# Designing a minibinder for a PepSY-like domain protein

The target is a beta-lactamase-inhibitor-like PepSY-like domain-containing protein from Chitinophagaceae.

Target sequence: MKKLLIATGITVVVLTGCVYSQQSAHALATANVKSNANATSEAAVRSLKSKSDYLNDINVRAMRDFVGRYGDAENVKWHNTNSSFIAVFFRDSVQHRVVYTSRGDLNFIMKYYEEKRMARNIRAQVKSTYYDYKIYVIQEIEMPDRPAVYIIHLQGEKDWKKVRVCQGEMDVLEEFKKG

Starting binder: ESEEEWYERRIDELEAEFERLKAAYNDLLNRVIASGEAPPSDIATLNQIFDRAMEVYKELVALMLEYAKFKSQ

All structures and binding changes here are computed from predicted interfaces, not measured.

## Round 1: I11->V/E15->K/F50->L/Y57->F

Q: On binder helix 1, I11 touches target R64, while E15 salt-bridges it and touches V60. On helix 2, F50 meets target K51, Y54 and L55, and Y57 meets I58 and V60. Would these changes hurt predicted binding?

A: Yes, they are predicted to hurt badly, so the starting design remains the reference. No reliable pose emerges. Lysine may repel target R64, but no change is tested alone.

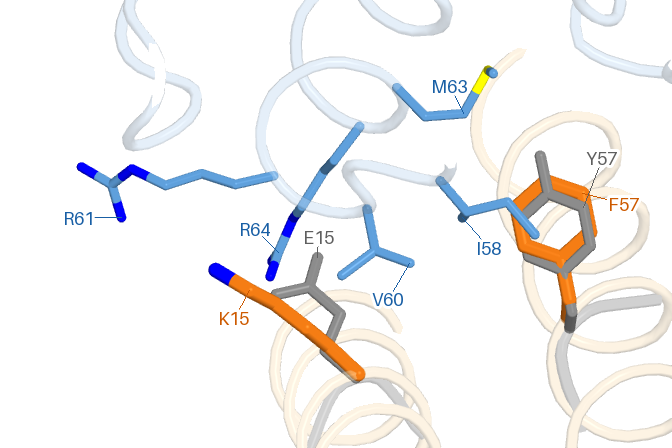
Y57->F and E15->K overlaid on the earlier pose near target I58, V60 and R64, with old side chains gray, new ones orange and target residues blue. Only one of the repeated predictions is pictured each time, with dashes for its possible hydrogen bonds; only those that persist from model to model count as bonds in the text.

## Round 2: N47->E

Q: Binder N47, on helix 2, hydrogen-bonds to target K51. Is glutamate expected to engage the target more strongly?

A: No, about as strongly in the model, so the reference stands. E47 salt-bridges K51, perhaps merely trading one polar link for another.

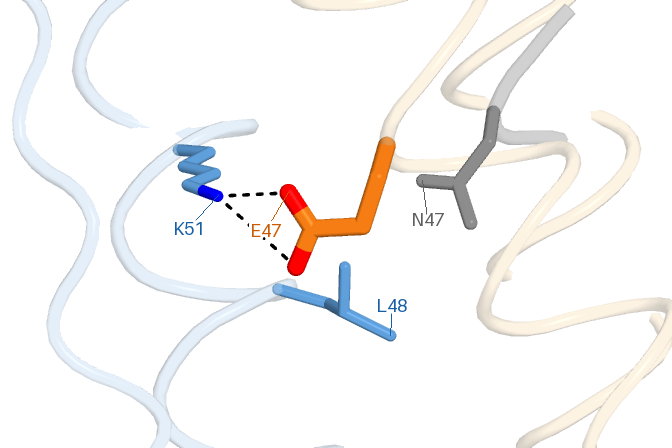
N47->E beside target L48 and K51.

## Round 3: I11->D/F18->G/L29->T/M64->R

Q: Binder I11 touches target R64, F18 covers L55, I58 and V60, L29 meets L48 and K49, and M64 meets M63, R64 and V67. Does modelled binding improve with these replacements?

A: No, it is predicted to be far worse, and they are dropped. The model cannot place the binder reliably. Removing so much nonpolar surface at once is a plausible cause.

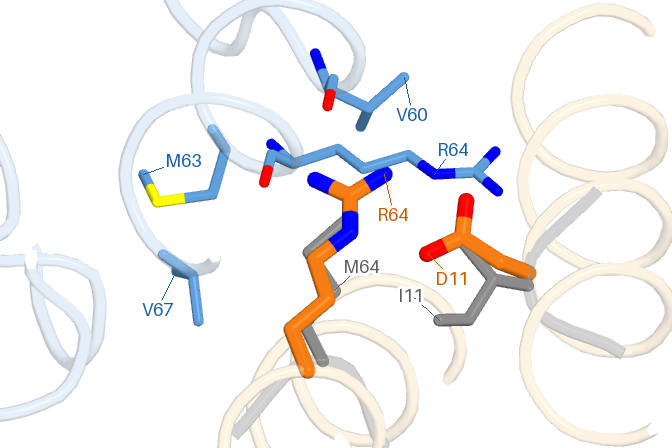
M64->R and I11->D overlaid on the earlier pose near target M63, R64 and V67.

## Round 4: Y57->K

Q: Binder Y57 rests on target I58 and V60. Would lysine hurt predicted binding?

A: No, likely no real effect in the model, and Y57 stays. K57 touches target I58 and M63, so its long carbon chain may substitute for the ring.

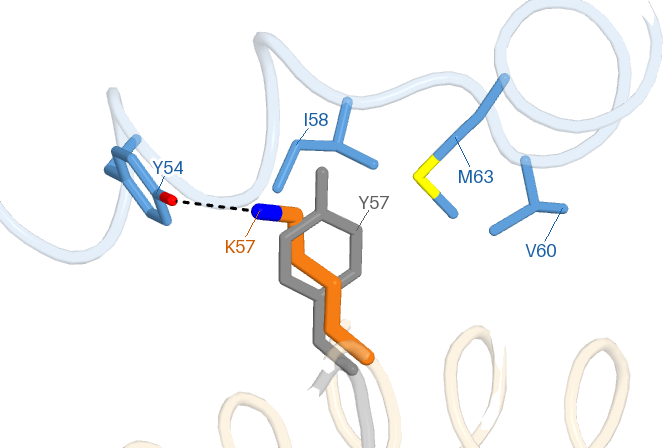
Y57->K near target I58, V60 and M63.

## Round 5: L29->Y

Q: Binder L29, on helix 1, lies against target L48 and K49. Will tyrosine strengthen predicted engagement?

A: No, the prediction hardly moves, and L29 stays. The ring adds target S52, but binder Y25 loses its packing on L48 and binder I33 loses K49, possibly cancelling the gain.

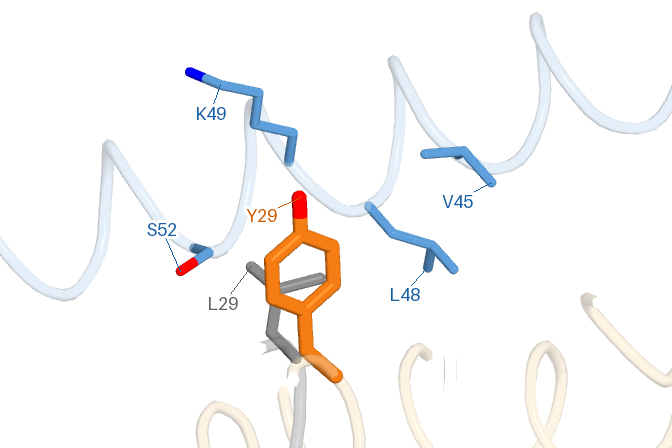
L29->Y near target L48, K49 and S52.

## Round 6: E3->A/E19->D/K22->R/D27->S

Q: Binder K22 touches target L55 and hydrogen-bonds to the backbone of L55 and I58. Its helix 1 neighbor E19 grazes target V60, while E3 and D27 lack lasting contacts. Is this variant predicted to bind better?

A: No, about the same in the model, so the reference holds. R22 reproduces lysine's contacts and the other three stay clear, probably leaving little to change.

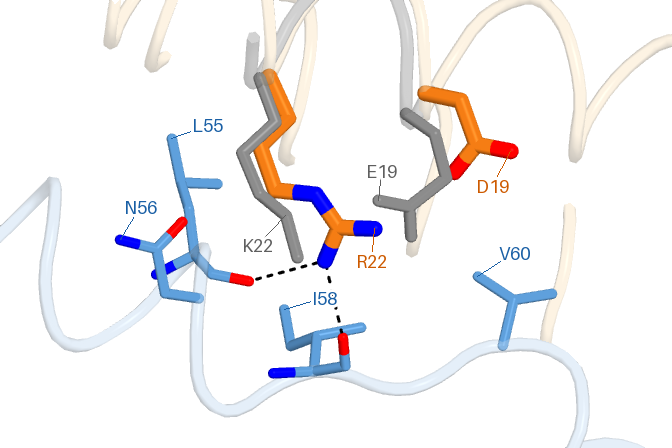
K22->R and E19->D near target L55, I58 and V60.

## Round 7: E8->R

Q: Binder E8, early in helix 1, salt-bridges target R64. Would reversing its charge hurt modelled binding?

A: No real effect is predicted, and E8 stays. The arginine only brushes target R64. Binder D12 and E15 still pair with that residue, which may suffice.

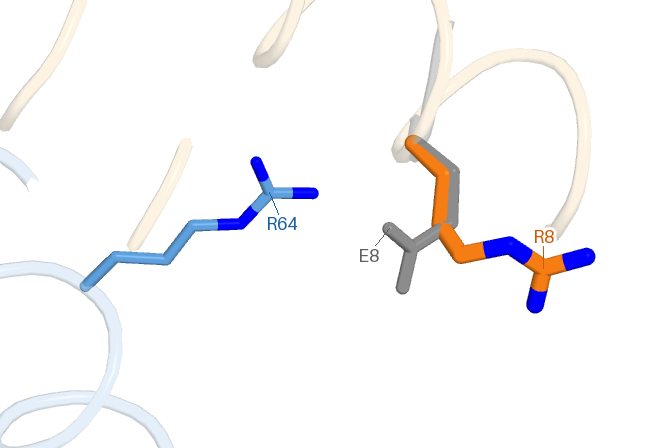
E8->R beside target R64, with the old binder overlaid on the new pose.

## Round 8: Y57->E

Q: Binder Y57 covers target I58 and V60. Is glutamate expected to engage the target more strongly?

A: No, less strongly in the model, so it is discarded. E57 touches target I58 and Y54, hydrogen-bonding to the latter, but leaves V60. Lysine also left V60 without penalty, so a shorter, acidic side chain may particularly mismatch this nonpolar patch.

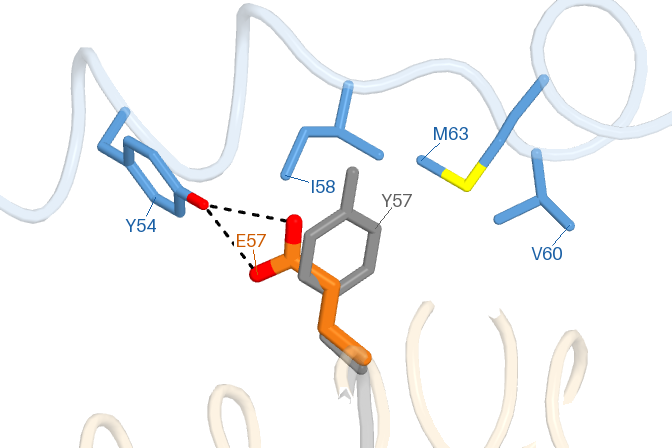
Y57->E near target Y54, I58 and V60.

## Round 9: E8->A

Q: Binder E8 pairs with target R64. Does predicted binding improve with alanine?

A: No, it is computed to be about the same, and the reference holds. A8 scarcely reaches R64, again suggesting that this salt bridge is dispensable.

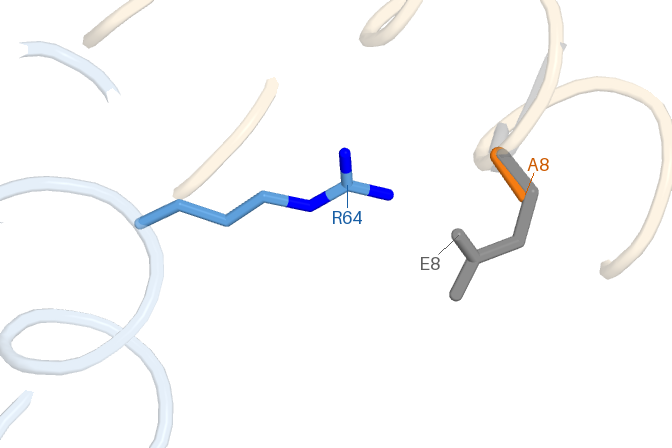
E8->A beside target R64, with the old binder overlaid on the new pose.

## Round 10: I11->M/K22->R/M64->I/A68->I

Q: Binder I11 touches target R64, K22 holds L55 and I58, M64 spans M63, R64 and V67, and A68 grazes V67. Would these changes hurt predicted binding?

A: Yes, they are predicted to hurt and are dropped. M11 keeps target R64, R22 adds N56 and I68 packs against V67, but I64 retains only V67. Isoleucine's shorter reach at binder position 64 may be responsible, though it is not isolated.

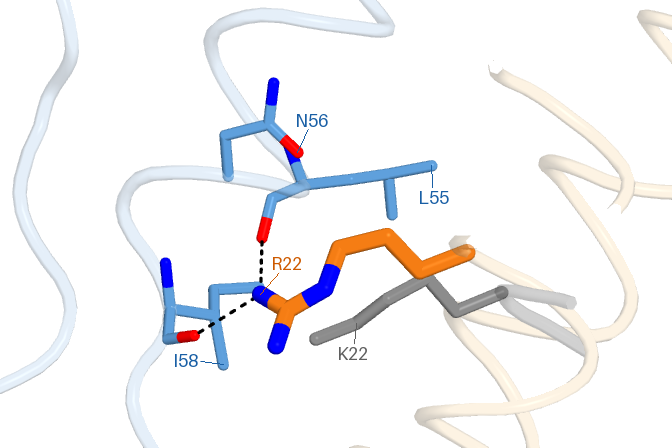
K22->R near target L55, N56 and I58.

## Round 11: N26->R

Q: Binder N26, on helix 1, hydrogen-bonds to target S52 and N56. Will arginine strengthen modelled engagement?

A: No, similar strength is predicted, so N26 stays. R26 makes no lasting contact, suggesting that those hydrogen bonds contribute little.

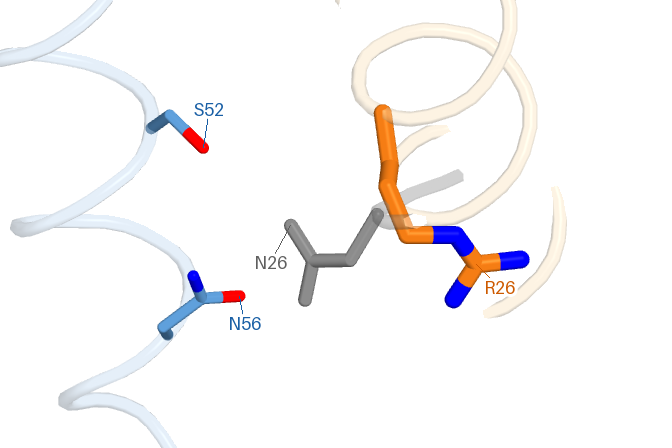
N26->R near target S52 and N56.

## Round 12: L65->Y

Q: Binder L65, late in helix 2, touches target V67. Is tyrosine predicted to bind better?

A: Yes, better in the model, and this becomes the reference. The pose shifts, and Y65 keeps target V67 while reaching G71. Glycine has no side chain, so it probably leaves room for a flat ring against the backbone.

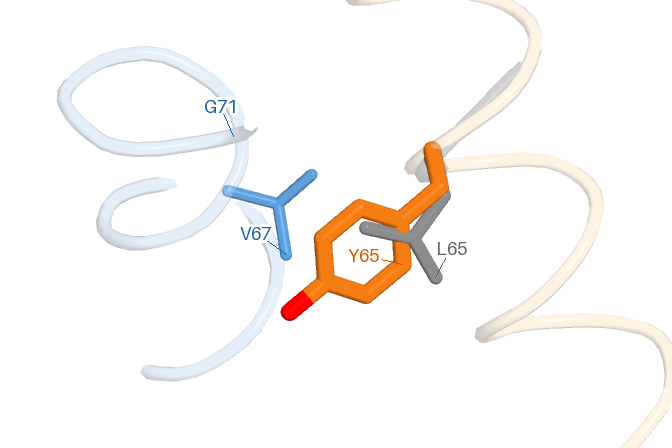
L65->Y near target V67 and G71, with the old binder overlaid on the new pose.

## Round 13: L60->A/A68->W/K71->R/S72->H

Q: On helix 2, binder L60 touches target V60, A68 grazes V67, and K71 and S72 lack steady contacts. Would these changes hurt predicted binding?

A: No, they are actually predicted to help, and all four enter the reference. The pose shifts again. W68 spreads across target V67, G68, G71 and D72, and binder E8 gains a backbone hydrogen bond with target R64. R71 brushes target G68, while A60 and H72 stay clear. The broad tryptophan ring is the likeliest contributor, although it is not tested alone.

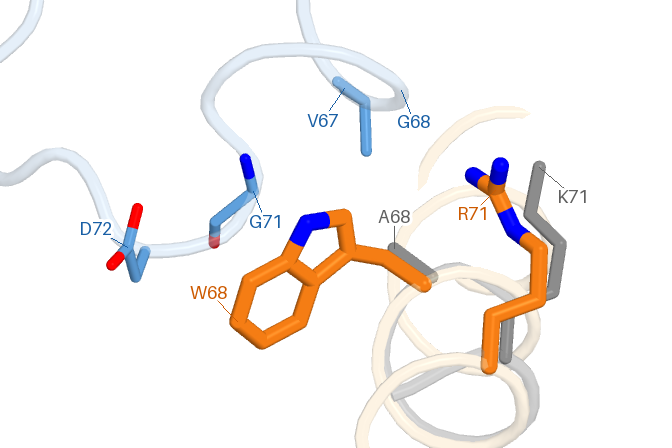
A68->W and K71->R near target V67, G68, G71 and D72.

## Round 14: K22->R/Y25->F/W68->A/R71->E

Q: Binder K22 holds target L55 and I58. Y25 lies across target L48, K51, S52 and L55, hydrogen-bonding to L48's backbone. W68 covers target V67, G68, G71 and D72, and R71 brushes G68. Is this variant expected to engage more strongly?

A: No, less strongly in the model, so the reference stands. F25 keeps its packing but loses the hydrogen bond, A68 only skims target V67 and G71, and E71 loses contact. R22 adds a hydrogen bond to target L55's backbone. Losing the tryptophan, the hydroxyl or both could explain the decline.

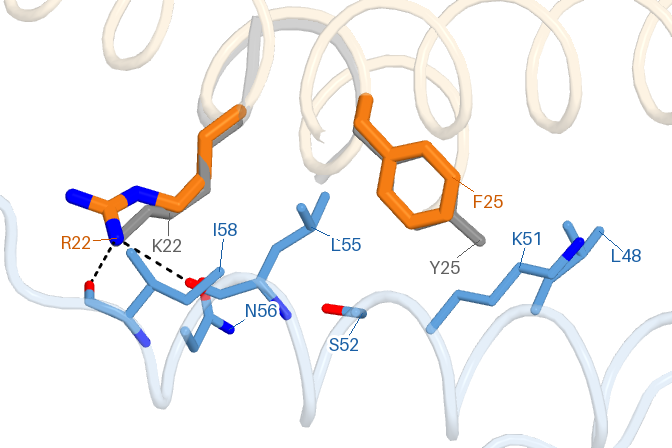
Y25->F and K22->R near target L48, S52, L55 and I58.

## Round 15: F50->Y

Q: Binder F50 sits against target K51, Y54 and L55. Does modelled binding improve with tyrosine?

A: No, it is predicted to be about the same, and F50 stays. Y50 meets the same residues, so the hydroxyl apparently adds little.

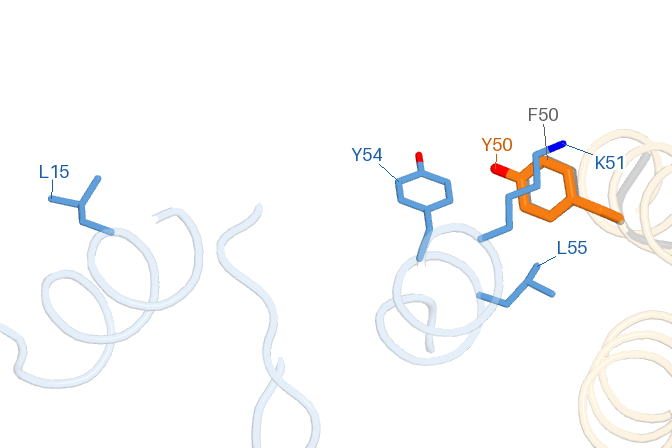
F50->Y near target K51, Y54 and L55.

## Round 16: I11->Y/Y57->W/K58->Q/Y65->N

Q: Binder I11 touches target R64, Y57 meets I58 and V60, Y65 covers V67 and G71, and K58 has no steady partner. Would these changes hurt predicted binding?

A: Yes, they are predicted to hurt greatly and are discarded. Y11 keeps target R64, W57 adds M63, and Q58 stays clear. N65 loses contact, and binder E8's backbone hydrogen bond disappears. Removing the ring at 65 is a likely cause, given round 12, though the other changes may contribute.

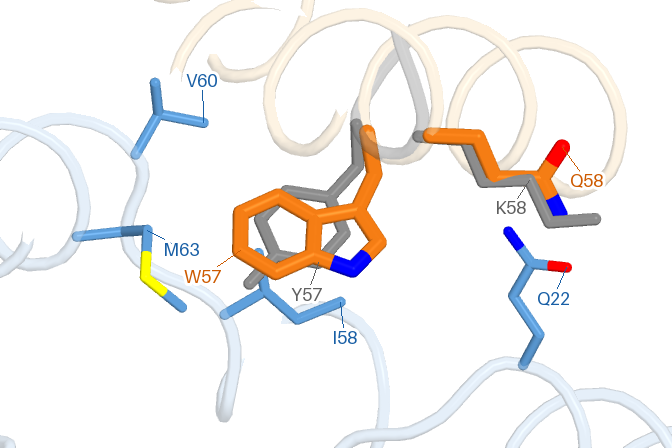
Y57->W and K58->Q near target I58, V60 and M63, with the old binder overlaid on the new pose.

## What this target wants

The best design is the round 13 reference, carrying L60->A/L65->Y/A68->W/K71->R/S72->H. It is predicted to bind far better than the start, with a confidently modelled interface.

Final binder: ESEEEWYERRIDELEAEFERLKAAYNDLLNRVIASGEAPPSDIATLNQIFDRAMEVYKEAVALMYEYWKFRHQ

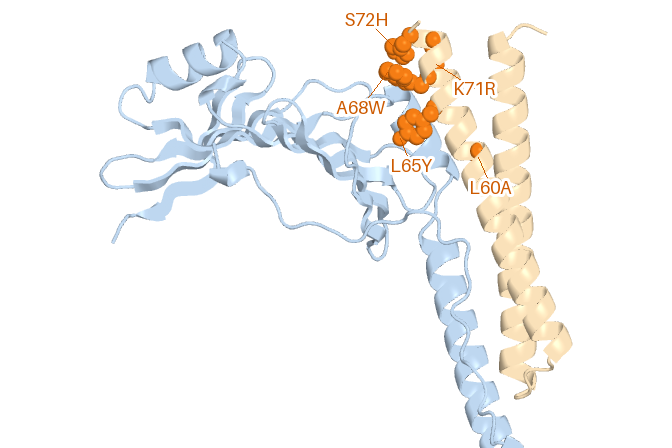
The final complex, with the target pale blue, the binder pale orange and side chains that differ from the start as orange spheres.

The predictions favor large aromatics at binder positions 65 and 68, covering the target around V67, G68 and G71. Only Y65's benefit is shown in isolation.

They also favor retaining the binder's nonpolar core: F18 and Y57 over target I58 and V60, Y25 and L29 around L48, an aromatic at 50 against Y54 and L55, and long M64 beside M63. Binder D12 and E15 supply acids for target R64, while lysine or arginine at 22 reaches the target backbone. Much of this support comes from contacts and grouped changes.

Binder positions 8, 26 and 47 tolerate the substitutions tried. The predictions argue against glutamate at 57 and, more tentatively, against lysine at 15, shrinking the rings at 65 and 68, or stripping several nonpolar contacts at once.